The target is the exodeoxyribonuclease VII small subunit from a Clostridiaceae bacterium.

Target sequence: MKKEKSKLEELIIDKEPESFQKALDEIAKIVDELESTQNDLERSVKLFKRGSFLNKWAEAYLNEMEEEIKKITDSEV

Starting binder: MREREREEIEAAIELIRRLKRILRTMQRLFDELLAIIDDDDDNDDDVEIILRRLIRILRVPFSLLMDAVSSGPMRELI

Modelled complex:
């Protein structure tokens, strides 16, 4: 059905994930793949770069969510 | 605002801050791994051992992150 990402191999490092949960799911796959493919340095670099991007995106998402929740607290009087 | 809703909101904020701390820890590990590879001394045996160790260390904060996200209230925030 769907091809494995490692087989397609074009990791698009700075593609934004569709949701916070999907970002975490992809990080999970990256960590699993890194544990099993450490002998391929070029691929490991791409996985680290993608993981780093997803991690930054996820933190930015949480920053926005925290600010939205604070607005609710501030505006509910 | 009802006391119960306030407590739930404060708990959500605290959970978000905990997740952010975990993500920052993971970010430092990703950055260290990239720096080791970019340094490129080509001592393959030592580099592979160090990378393997750091990747296993990365698993720890990631497991904490997934645990925290799987806690019921966080599903509703996401």
């Amino acid at each position: 059905m769907k091809k494995e990402k490692s087989k397609l191999e074009e990791l698009i490092i700075d593609k934004e994930p569709e949701s916070f949960q999907k970002a975490l799911d992809e990080i999970a796959k990256i960590v699993d793949e890194l544990e099993s493919t450490q002998n391929d340095l070029e691929r490991s670099v791409k996985l680290f770069k993608r993981g780093s991007f997803l991690n930054k995106w996820a933190e930015a998402y949480l920053n926005e969510m925290e600010e939205e929740i604070k607005k609710i607290t501030d505006s509910e009087v | 605002m009802r006391e119960r809703e306030r407590e739930e909101i404060e708990a959500a904020i605290e959970l978000i801050r905990r997740l952010k701390r975990i993500l920052r820890t993971m970010q430092r590990l990703f950055d260290e791994l990239l720096a080791i590879i970019d340094d490129d001394d080509d001592n393959d045996d030592d580099v592979e051992i160090i990378l393997r160790r750091l990747i296993r260390i990365l698993r720890v904060p990631f497991s904490l992150l997934m645990d925290a996200v799987s806690s019921g209230p966080m599903r509703e925030l996401i």

None of these binders has been made or assayed, so all structures and outcomes are computed predictions.

## Variant 1: I55A, L65I, M74Q

Binder I55 rests against target L34, E35 and F48, L65 meets target L24, and M74 grazes target L62 and M65. For binding to the target, these substitutions are predicted to be detrimental.

A55 reaches only target L34, I65 keeps target L24, and Q74 has no stable partner. Shrinking the side chain at 55 probably leaves a hydrophobic patch underfilled.

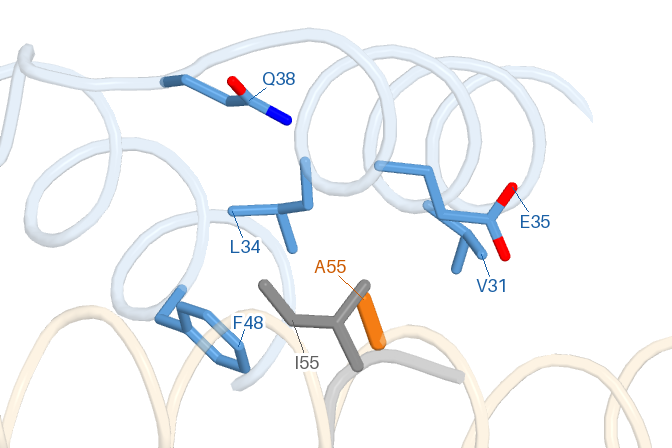
I55A beside target V31, L34, E35, Q38 and F48, with the old side chain gray, the new one orange and target residues blue. Dashes in these pictures mark polar contacts in a single prediction; the text goes by what most predictions agree on, which may be fewer bonds.

## Variant 2: L34I, L77V

Binder L34 lies against target F48 and K49, and L77 against target M65. Relative to the running best, predicted affinity is neither raised nor lowered, and the pair is not kept.

I34 retains both partners, while V77 only brushes target Y61 and M65. These conservative hydrophobic replacements appear tolerated.

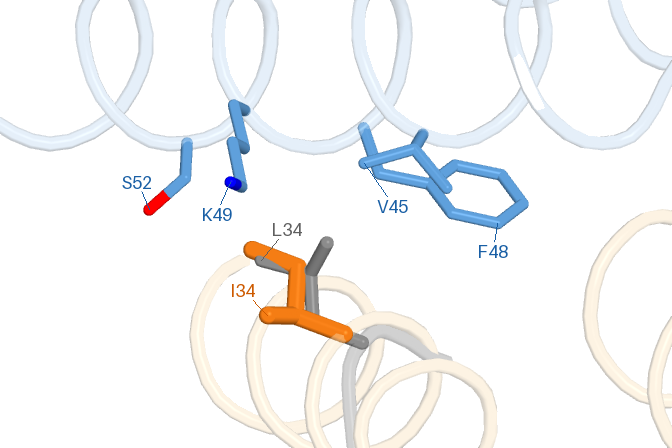
L34I beside target V45, F48, K49 and S52.

## Variant 3: L23A, E48L

Binder L23 nestles among target N55, A58 and E59, while E48 skims target Q38 and N39. Where these substitutions are made, modelled affinity slips.

A23 keeps the backbone hydrogen bond to target N55 but packs only against E59, and L48 remains peripheral. Alanine is probably too short to fill the leucine's space.

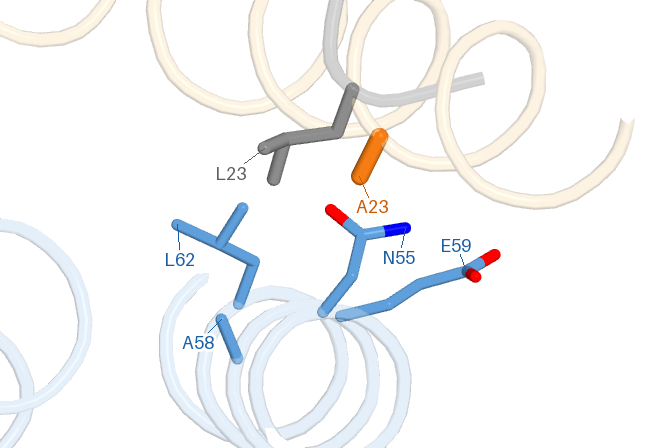
L23A beside target N55, A58, E59 and L62.

## Variant 4: F30Y, L51I

Binder F30 covers target G51, S52 and N55, and L51 touches target F48. The variant is predicted to bind about as well, and is not kept.

Y30 adds contact with target F48 as I51 loosens from it, so a gain and a loss may cancel.

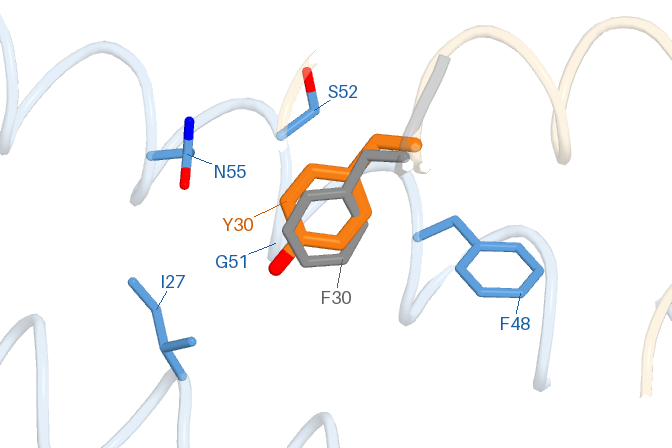
F30Y beside target I27, F48, G51, S52 and N55.

## Variant 5: R24K, L58V

Binder R24 forms a salt bridge with target E59, and L58 sits against target V31. The computed effect on binding is detrimental.

K24 touches target E59 without the bridge, and V58 hardly reaches target V31. Both substitutions preserve chemical character but shorten the side chain, suggesting that reach matters.

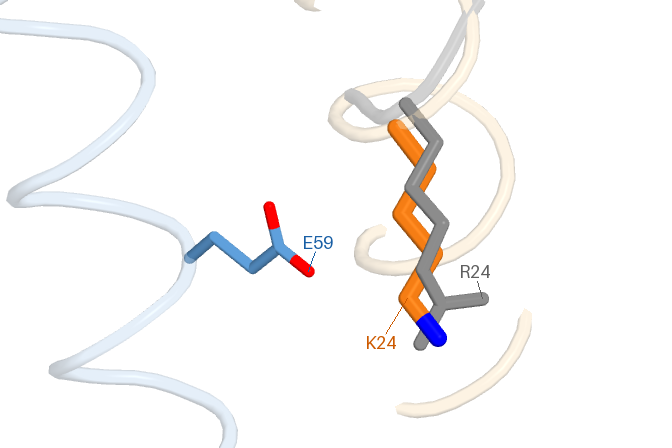
R24K beside target E59.

## Variant 6: L19R, E48D

Binder L19 leans on target L62, and E48 lightly touches target Q38 and N39. Relative to the running best, predicted affinity is lowered.

R19 only grazes target L62, and D48 makes no lasting contact. Putting a charge against a hydrophobic partner is the likelier cost.

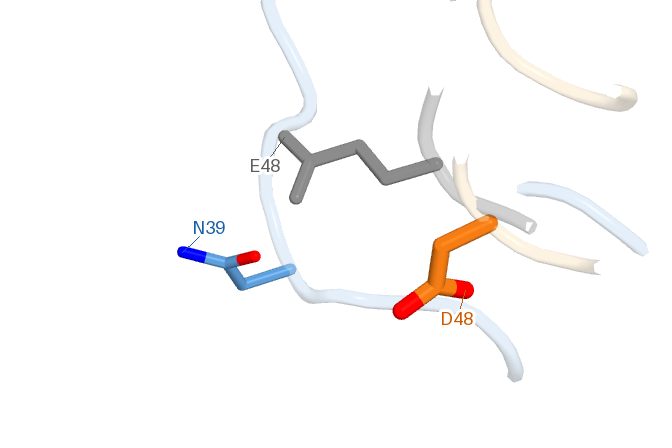
E48D beside target N39.

## Variant 7: D38E, I78L

Binder D38 has no stable partner, and the terminal I78 touches target F20. With these substitutions, modelled affinity climbs, and both enter the running best.

E38 also lacks a steady contact here, and L78 still meets target F20. Leucine may fit the ring better, but the contacts do not explain the gain.

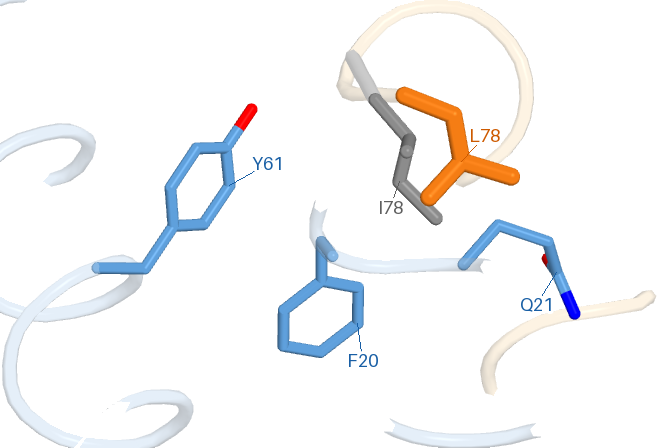
I78L beside target F20, Q21 and Y61.

## Variant 8: R24F, M26F, L77Y

Binder R24 pairs with target E59, M26 brushes target I27 and N55, and L77 meets target M65. The variant is predicted to bind far worse.

F24 loses the salt bridge, F26 remains marginal, and Y77 shifts to target I69. Binder I55 also leaves target F48. The missing charge pair plausibly contributes, as may the added bulk.

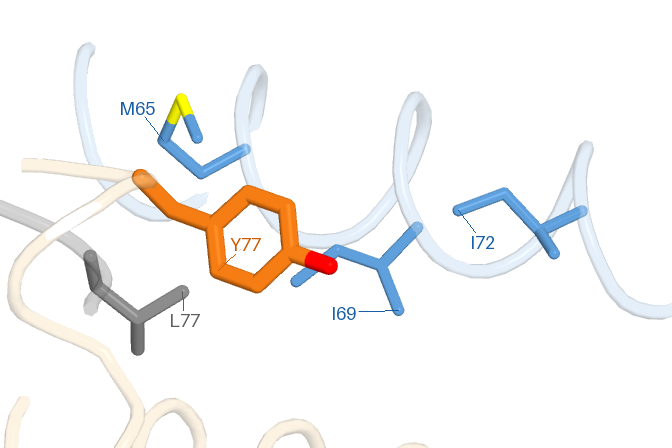
L77Y beside target M65, I69 and I72.

## Variant 9: K20D, L33Q

Binder K20 lies along target L62, hydrogen-bonds to N63 and forms a salt bridge with E66. Binder L33 contacts target F48. For predicted binding, the pair is severely detrimental.

D20 gives up the lysine's interactions and brings negative charge near target E59. Q33 scarcely reaches target F48. Repulsion and poorer hydrophobic packing probably compound each other.

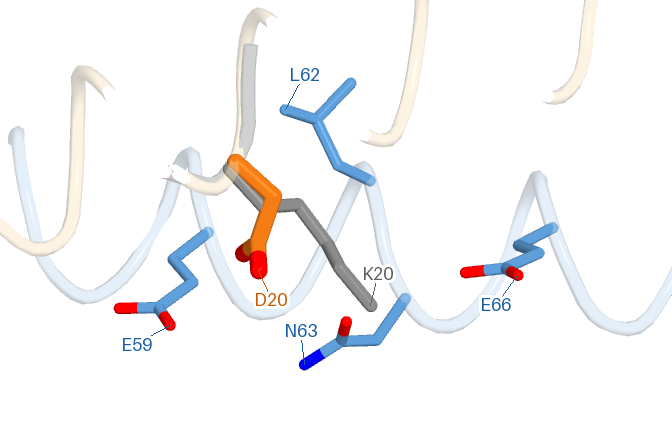
K20D beside target E59, L62, N63 and E66.

## Variant 10: K20R, L78K

Consider replacing binder K20, which engages target L62, N63 and E66, and L78, which covers target F20. Relative to the running best, expected affinity is lowered.

R20 preserves the hydrogen bond and salt bridge, though its packing moves to target E59. K78 leaves target F20 and skims Q21 and Y61. Losing the terminal hydrophobic contact may be the larger cost.

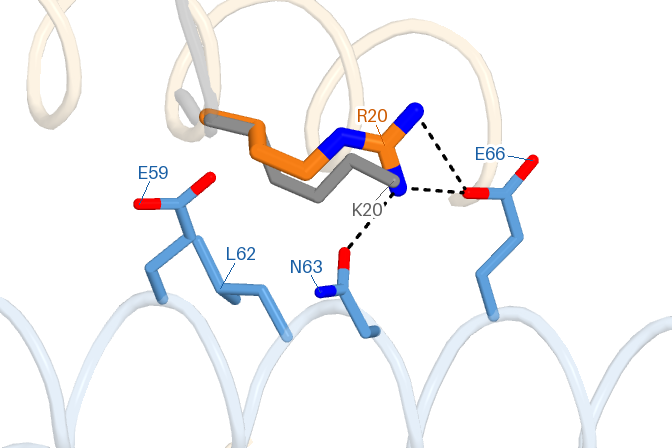
K20R beside target E59, L62, N63 and E66.

## Variant 11: L58Y, L77I

Binder L58 and L77 contact target V31 and M65, respectively. Where both are replaced, computed affinity slips.

Y58 moves to target A28, I77 disengages, and binder L23 loses its contacts with target N55 and E59. The bulky tyrosine may shift how the helices seat.

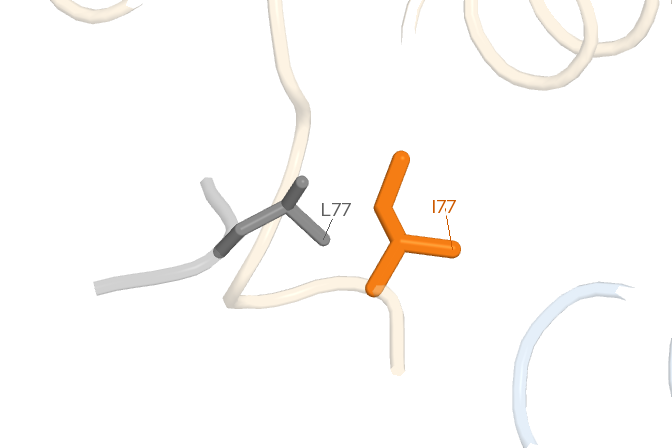
L77I with the old binder laid onto the new pose and no target residue near enough to draw.

## Variant 12: L19R, R24E

Binder L19 touches target L62, and R24 bridges to target E59. The variant is expected to bind much worse.

R19 again makes only glancing contact, while E24 faces target E59 with a like charge. The drop exceeds that of variant 6, which shares L19R, pointing to charge reversal as an added penalty.

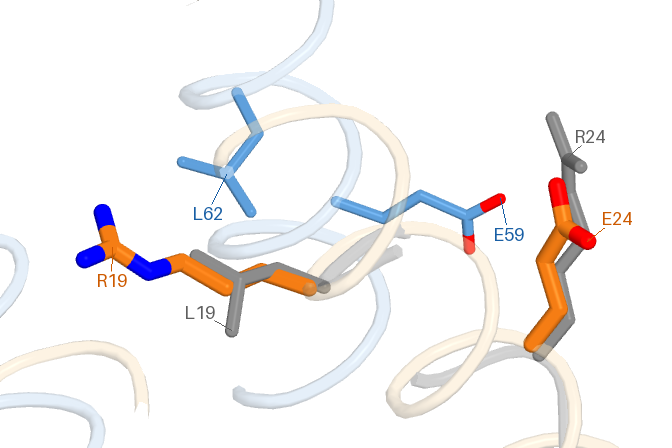
R24E and L19R beside target E59 and L62.

## Variant 13: L34I, F62L

Binder L34 contacts target F48 and K49, and F62 lies over target I27 and A28. For binding, the pair is predicted to be beneficial, and both substitutions are carried forward.

I34 keeps the same partners, while binder L62 settles against target A28 and V31. Since L34I is also in the neutral variant 2, a better fit at 62 seems likelier, though neither substitution is tested alone.

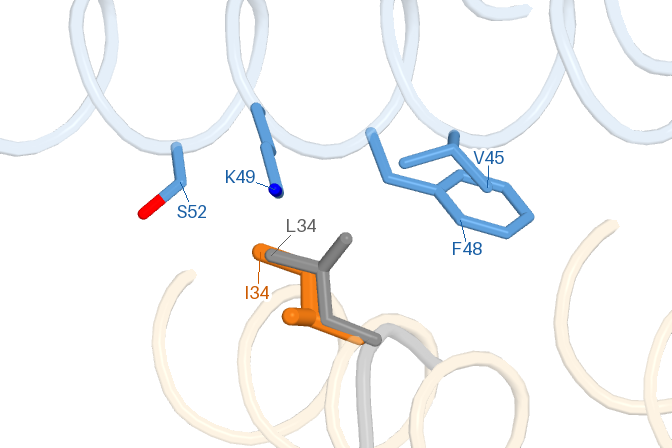
L34I beside target V45, F48, K49 and S52.

## Variant 14: I9V, Q27L, L77D

Binder I9 meets target T73, and L77 meets target M65. Binder Q27 hydrogen-bonds to target S52 and N55 and touches K56. Against the running best, modelled affinity is lowered.

L27 keeps its neighbors, but its side chain cannot hydrogen-bond. V9 loosens, D77 disengages, and binder L78 loses target F20. Mismatched polarity at 27 and 77 may outweigh a new hydrogen bond from binder D31 to target S52.

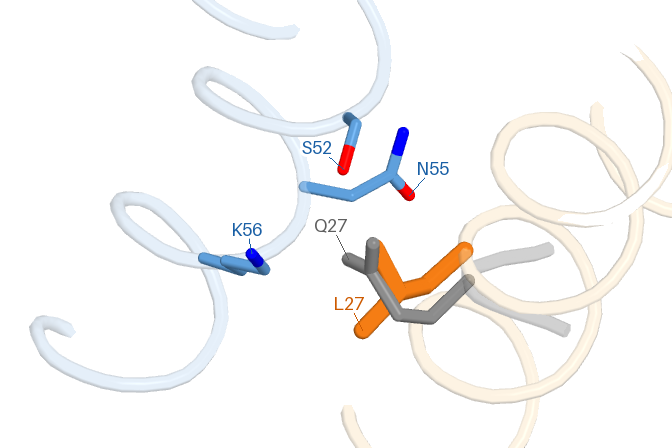
Q27L beside target S52, N55 and K56.

## Variant 15: R17M, L62K, V69K

Binder R17 pairs with target E66 close to the like-charged K70. Binder L62 contacts target A28 and V31, and binder V69 contacts target L24. With these substitutions, predicted affinity slips.

K62 and K69 gain salt bridges to target D32 and D25, but M17 has no stable partner. Binder R59 loses its bridge to target D32, and binder Q27 its hydrogen bond to target N55. The new charge pairs apparently fail to repay those losses.

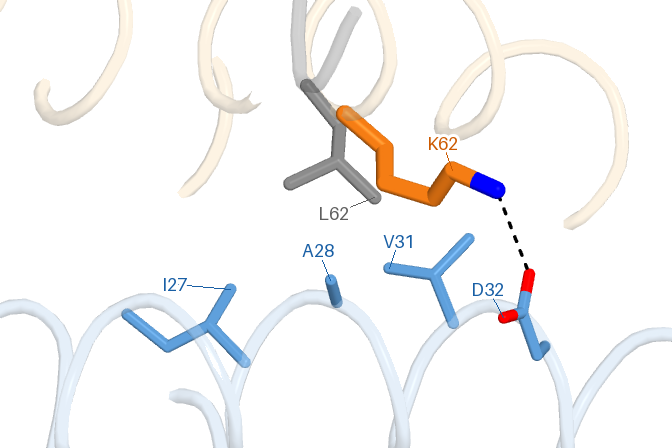
L62K beside target I27, A28, V31 and D32.

## Variant 16: R24Y, R52F, L65Y

Binder R24 bridges to target E59, R52 now only grazes target Q38, and L65 rests on target L24. The variant is computed to bind far worse.

F52 sits more firmly on target Q38 and Y65 adds target F20, but Y24 loses target E59. Every variant replacing R24 fares worse, which implicates its salt bridge without isolating it.

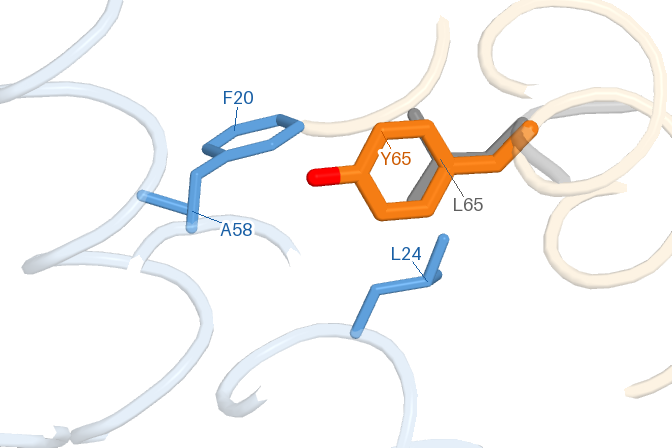
L65Y beside target F20, L24 and A58.

## Variant 17: E8R, F30L, I37G

Binder E8 has no steady partner. F30 now covers target F48, G51, S52 and N55, and binder I37 contacts target L41, V45 and F48. The predicted effect on binding is beneficial, and all three substitutions are kept.

R8 remains unpaired, L30 retains target S52 and N55, and G37 only skims target L41 and V45. Binder R52 regains packing with target Q38. Contacts mostly shrink and do not explain the gain, although E8R might improve long-range attraction to the acidic target.

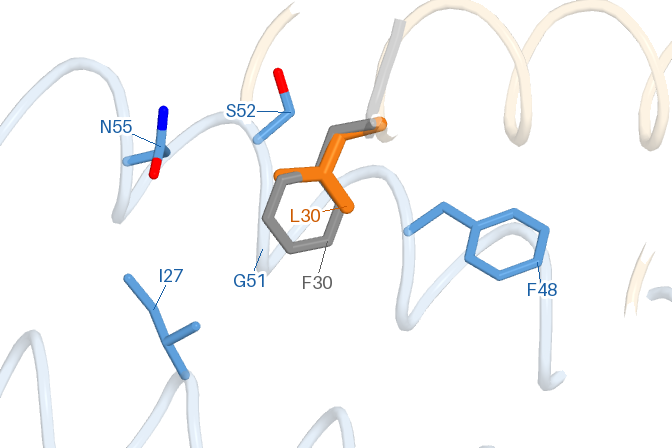
F30L beside target I27, F48, G51, S52 and N55.

## The final design

Variant 17 is the overall best, carrying E8R, F30L, L34I, I37G, D38E, F62L and I78L. It is predicted to bind far better than the start, with a confidently modelled interface in which binder E38 forms a salt bridge with target K49.

Final binder: MRERERERIEAAIELIRRLKRILRTMQRLLDELIAIGEDDDDNDDDVEIILRRLIRILRVPLSLLMDAVSSGPMRELL

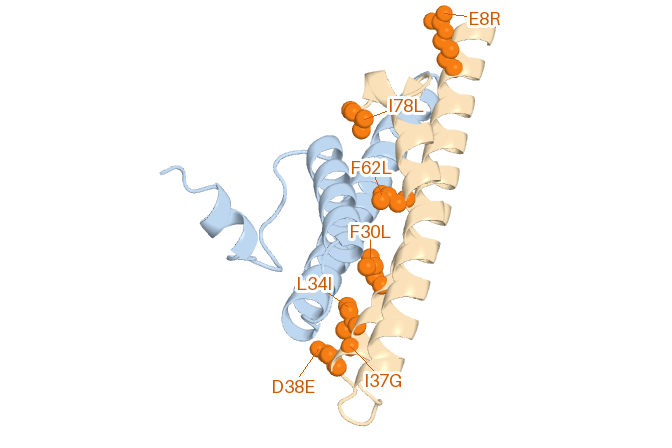
The final complex, with the target pale blue, the binder pale orange and side chains that differ from the start as orange spheres.

## What this target wants

Because substitutions come in groups, the preferences at single positions are inferences. On the binder's first helix, the predictions favor R17, K20 and R24 facing target E66 and E59, and a hydrogen-bonding Q27 against target S52 and N55. On the second helix, R59 complements target D32 and E35.

Elsewhere they favor medium-sized aliphatic side chains: binder L19 and L23 near target L62 and A58; binder L33, I34, L51 and I55 around target F48; binder L58 and L62 on target V31; binder L65 and V69 on target L24; and binder L77 and L78 on target M65 and F20. Positions 30 and 37 tolerate smaller residues.

The predictions argue most strongly against acidic residues at 20 or 24 and aromatic ones at 24. They also disfavor alanine at 23 or 55, valine or tyrosine at 58, and charges at the hydrophobic positions 19, 77 and 78. Added bulk or extra salt bridges need not help when established contacts are lost.